Q: How can an antibody grip a surface where greasy side chains lie among charges of both signs? The target is a DUF5679 domain-containing protein from Anaerolineae.

Target sequence: MTCFKCKRRFELDPIFVGFELHKLKKKNPSHYQAVCPACRAITKMSVKEMQAELDESAAEIEKMVADYEEEKAKAKAEKKAARKAKTEAKEEETVAEE

Starting Fv: VH: QVQLQESGPGLVAPSQSLSITCTVSGFASMLGYFNWVRQPPGKGLEWLGMISPQGTPFYNSALKSRLSISKDNSKSQVFLKMNSLHTDDTARYYCARAFQQYMEYWGQGTTLTVSS VL: DIVLTQSPASLSASVGETVTITCRASGNLDDNLAWYQQKQGKSPQLLVYYADYLEDGVPSRFSGSGSGTQYSLKINSLQPDDFGSYYCQHADGSHDTFGGGTKLEIK

A: It needs to cover nonpolar patches without stranding charges away from water. All structures and binding effects here come from computation rather than experiment. Numbering is sequential along each chain, without an antibody scheme.

Q: What does the first trial, heavy-chain F27L/M50K/Y105I, do?

A: The starting design has no reliable pose, so the old contacts are unknown. Computed binding goes down, and no dependable structure emerges to explain why.

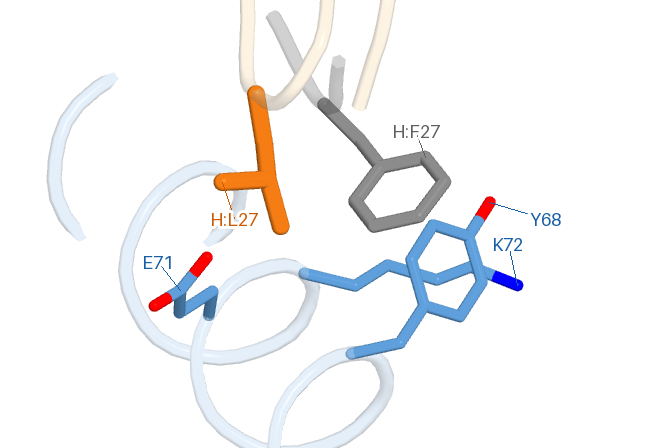
Heavy-chain F27L near target Y68, E71 and K72, with the old binder overlaid on the new pose, the old side chain gray, the new orange and target residues blue. Each close-up shows one of several predicted models, with close polar atoms joined by dashes; a bond that most other predictions lack is treated as absent in the text.

Q: And heavy-chain F27P/F99W, in CDR-H1 and CDR-H3?

A: Neither phenylalanine has known partners. Computed binding goes down again, with the pose still uncertain.

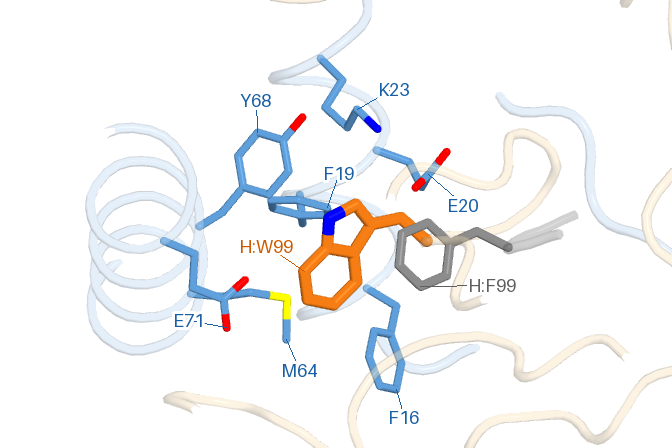
Heavy-chain F99W near target F16, F19 and E20.

Q: What about heavy-chain Q54T/Q100S?

A: These glutamines, in CDR-H2 and CDR-H3, also lack assignable contacts. With the shorter side chains, computed binding goes down for no visible reason.

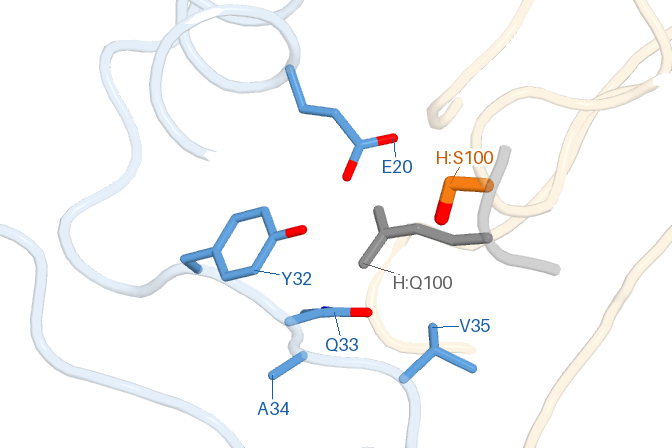
Heavy-chain Q100S near target E20, Q33 and V35.

Q: And light-chain Y50W, in CDR-L2?

A: The tyrosine's partners are unknown. Computed binding holds about level and the pose stays unresolved, so the starting design remains the incumbent.

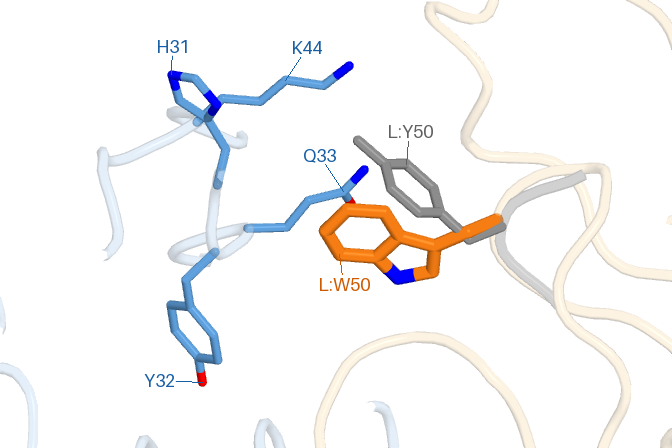
Light-chain Y50W near target H31, Q33 and K44.

Q: What comes of heavy-chain Y33R/T56S with light-chain A91W?

A: None of the old residues can be placed reliably. Computed binding goes up, making this the incumbent, and a credible pose appears. Heavy-chain R33 forms a salt bridge with target E20 and rests against V35, while heavy-chain S56 grazes target P37. Light-chain W91, in CDR-L3, lies against target V35 and R40. The charge pair and larger ring may both help, but their effects are not separated.

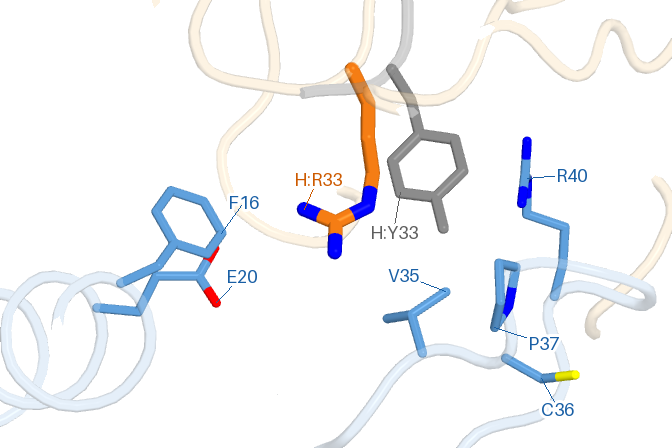
Heavy-chain Y33R near target E20, V35 and P37.

Q: Next, light-chain G93S?

A: This CDR-L3 glycine makes a backbone-to-backbone hydrogen bond with target R40. Computed binding goes up sharply, and the substitution is kept. Serine hydrogen-bonds to target K5 and nestles against R40 and A41, suggesting that a small polar side chain fits here. Elsewhere, light-chain Y50 gains contact with target L24, and heavy-chain R33 loses its salt bridge.

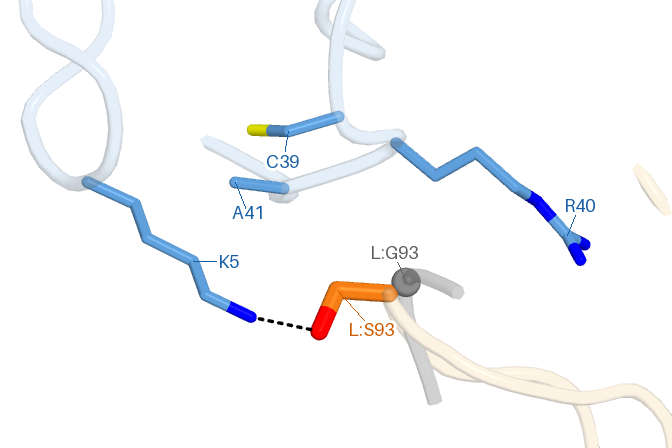
Light-chain G93S near target K5, R40 and A41.

Q: How does light-chain S93E/H95Q fare?

A: Serine has the contacts just described, and histidine skims target R40. Computed binding is about unchanged, so the incumbent stays. Glutamate forms a salt bridge with target K5, while glutamine remains marginal. The charge pair may simply trade one polar contact for another.

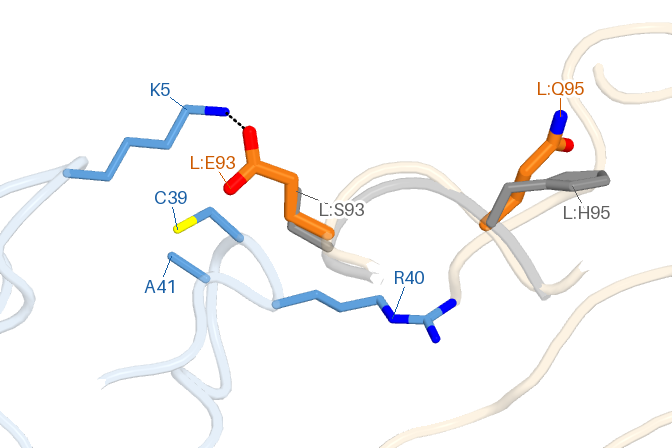
Light-chain S93E/H95Q near target K5, R40 and A41.

Q: And heavy-chain A28Y with light-chain H95Q?

A: The CDR-H1 alanine has no lasting contact, and the histidine only brushes target R40. Computed binding goes up, and both substitutions carry forward. Tyrosine lies against target M64 and D67 on a helix, hydrogen-bonding to D67. Glutamine still just brushes target R40, which heavy-chain M50 now contacts. The tyrosine's added reach is the likelier cause, though it is never tested alone.

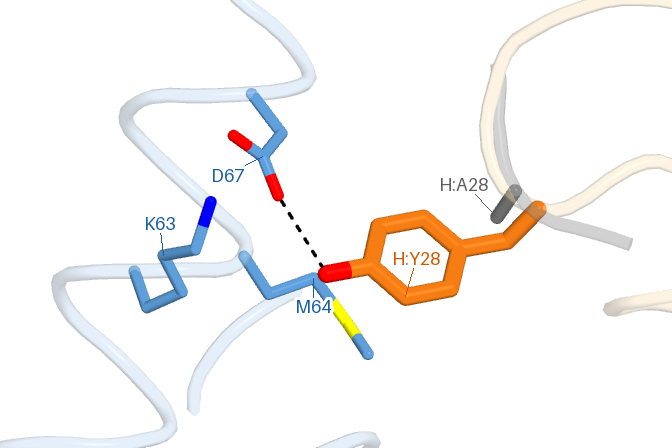
Heavy-chain A28Y near target K63, M64 and D67.

Q: What happens with heavy-chain R33Y/Q100A?

A: Arginine rests on target V35, and glutamine on E20. With this pair computed binding goes up, giving a new incumbent. The restored tyrosine and the alanine hardly reach those partners, but heavy-chain Q101 gains a hydrogen bond to target R40, while some contacts elsewhere disappear. CDR-H3 may settle more comfortably, although the contacts do not clearly explain the gain.

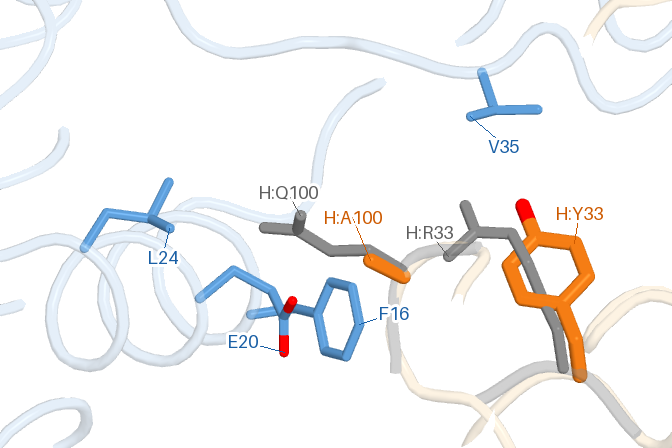
Heavy-chain R33Y/Q100A near target E20 and V35.

Q: What about heavy-chain Q101F with light-chain D52E?

A: Glutamine touches target V35 and bonds to R40, while the CDR-L2 aspartate pairs with target K27. Computed binding scarcely moves, and neither substitution is kept. Phenylalanine covers target V35 and I42, but glutamate finds no steady partner. Added nonpolar contact may offset the lost polar bonds.

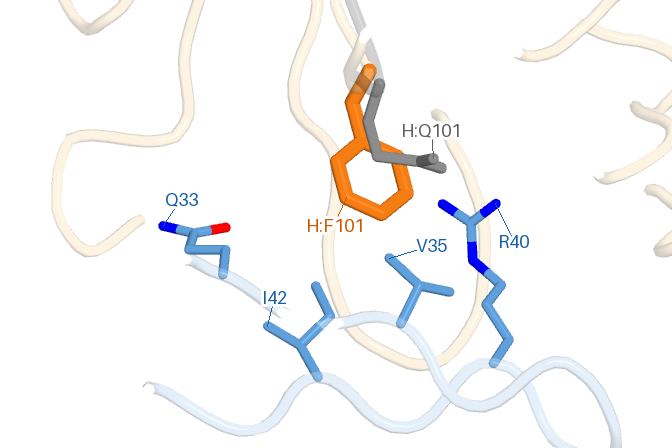
Heavy-chain Q101F near target V35, R40 and I42.

Q: And heavy-chain S56A with light-chain D56G?

A: Serine grazes target P37, and aspartate sits near the similarly charged target E69. Computed binding stays about the same, and the incumbent stands. Alanine still grazes P37, and glycine makes no stable contact. The repulsion removed is perhaps weak, screened by water.

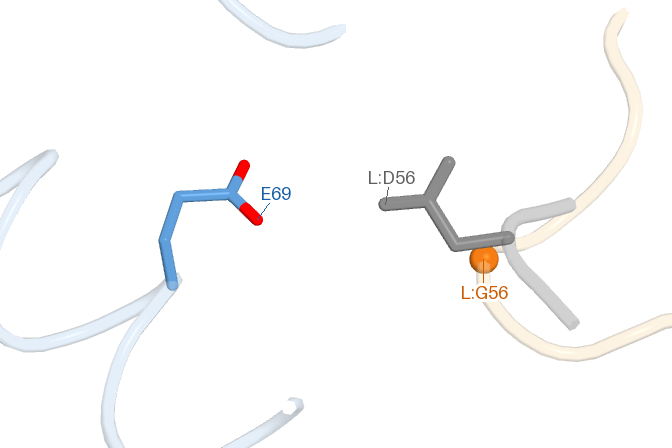
Light-chain D56G near target E69.

Q: What does light-chain W91L do?

A: In the incumbent, this tryptophan only lightly touches target R40 and I42. Computed binding goes down steeply, so tryptophan stays. Leucine actually sits more snugly against both, but heavy-chain Q101 loses its bond to target R40 and heavy-chain Q54 leaves target P37. The large ring may support the surrounding loops, a role its direct contacts would understate.

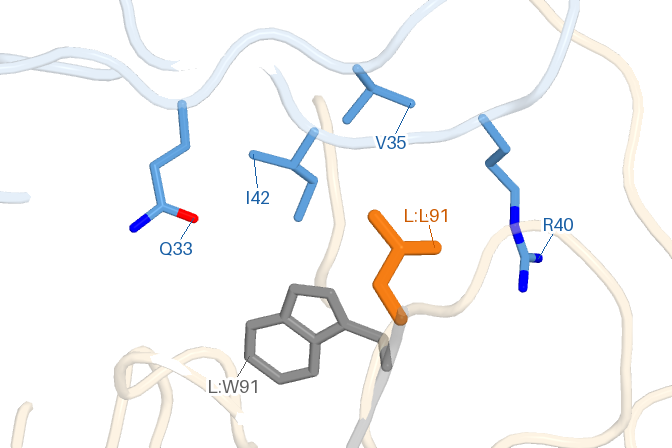
Light-chain W91L near target V35, R40 and I42.

Q: How about heavy-chain F99S/Y102D?

A: Phenylalanine presses against target F16 and F19, while tyrosine skims E20 and K23. Computed binding goes down a long way, and the pair is dropped. Serine hydrogen-bonds to target K23, aspartate has no steady partner, and heavy-chain Q101 loses its hold on target V35 and R40. Breaking up the aromatic cluster is probably costly, and another acid near target E20 may contribute.

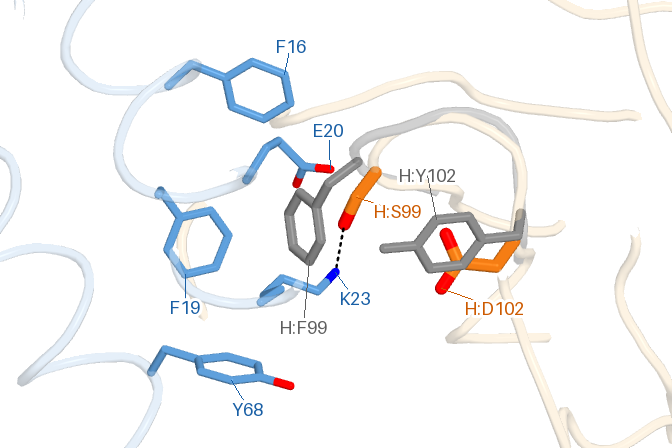
Heavy-chain F99S/Y102D near target F16, F19, E20 and K23.

Q: And heavy-chain E104R with light-chain D96S?

A: Glutamate lies near the like charge of target E20, but forms a salt bridge with K23 and a hydrogen bond with Y68. Aspartate pairs with target R40. Computed binding goes down heavily, leaving the incumbent in place. The variant has no reliable pose, plausibly because both salt bridges are removed and arginine would face target K23. Neither substitution can be blamed alone.

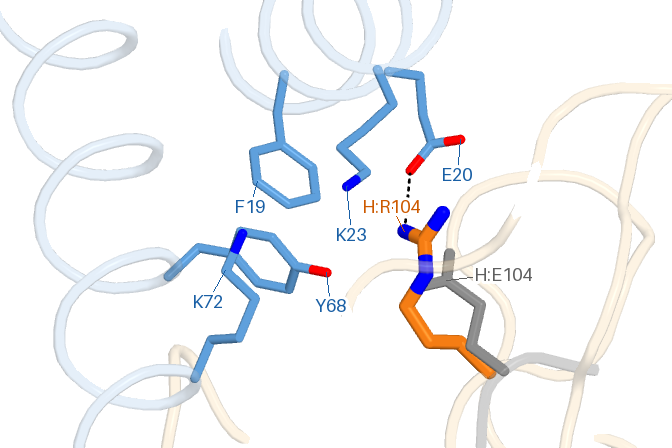
Heavy-chain E104R near target E20, K23 and Y68.

Q: What of heavy-chain S52T/Q101F with light-chain D52E?

A: The CDR-H2 serine has no regular partner, glutamine engages target V35 and R40, and aspartate pairs with target K27. Computed binding is roughly level, so none is adopted. Threonine brushes target V35 and P37, and phenylalanine covers Q33, V35 and I42. Light-chain salt bridges to target K27 and K44 disappear, so gains and losses may again cancel.

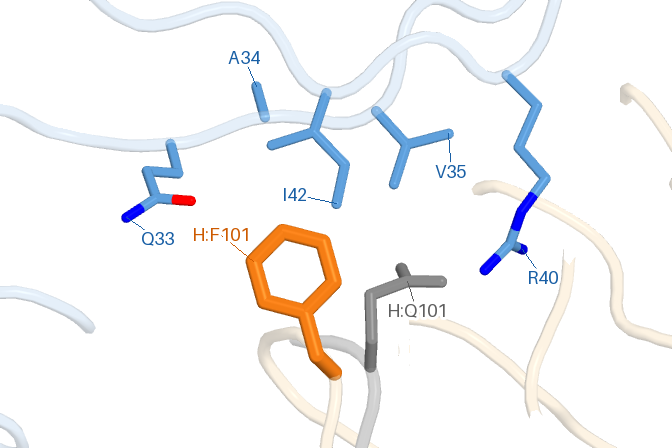
Heavy-chain Q101F near target Q33, V35 and I42.

Q: Which design comes out best overall?

A: The one carrying heavy-chain A28Y/T56S/Q100A and light-chain A91W/G93S/H95Q. Its computed binding is far above the start's, and its interface is confidently predicted.

Final sequence: VH: QVQLQESGPGLVAPSQSLSITCTVSGFYSMLGYFNWVRQPPGKGLEWLGMISPQGSPFYNSALKSRLSISKDNSKSQVFLKMNSLHTDDTARYYCARAFAQYMEYWGQGTTLTVSS VL: DIVLTQSPASLSASVGETVTITCRASGNLDDNLAWYQQKQGKSPQLLVYYADYLEDGVPSRFSGSGSGTQYSLKINSLQPDDFGSYYCQHWDSSQDTFGGGTKLEIK

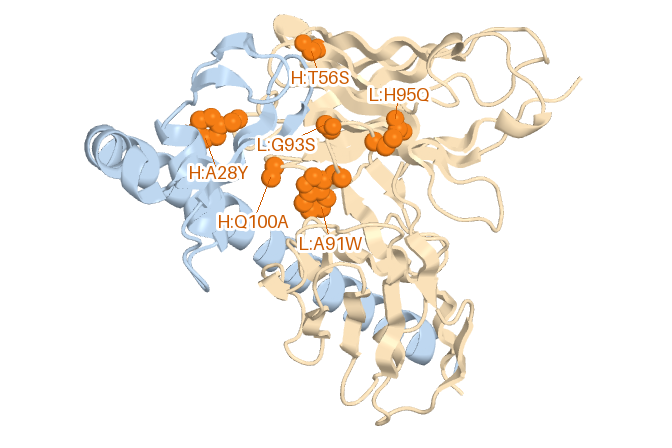
The whole final complex, with the target pale blue, the binder pale orange and side chains that differ from the start as orange spheres.

Q: So what does this target want from a binder?

A: The predictions favor aromatic rings against its helices: heavy-chain F99 on target F16 and F19, heavy-chain F27 and Y28 around target M64 and D67, and light-chain Y49, Y50 and Y53 around target L24.

They also favor acids facing its positive charges, especially heavy-chain E104 at target K23 and light-chain D96 at target R40. Around that arginine, they prefer bulky tryptophan to leucine at light-chain 91 and serine to glycine at light-chain 93. Heavy-chain 101 appears to accept either glutamine or phenylalanine.

They argue against shrinking light-chain W91, replacing the CDR-H3 aromatics together with small polar residues, or removing those two acids together. Extra contact alone does not reliably raise predicted binding when existing polar bonds are lost in exchange.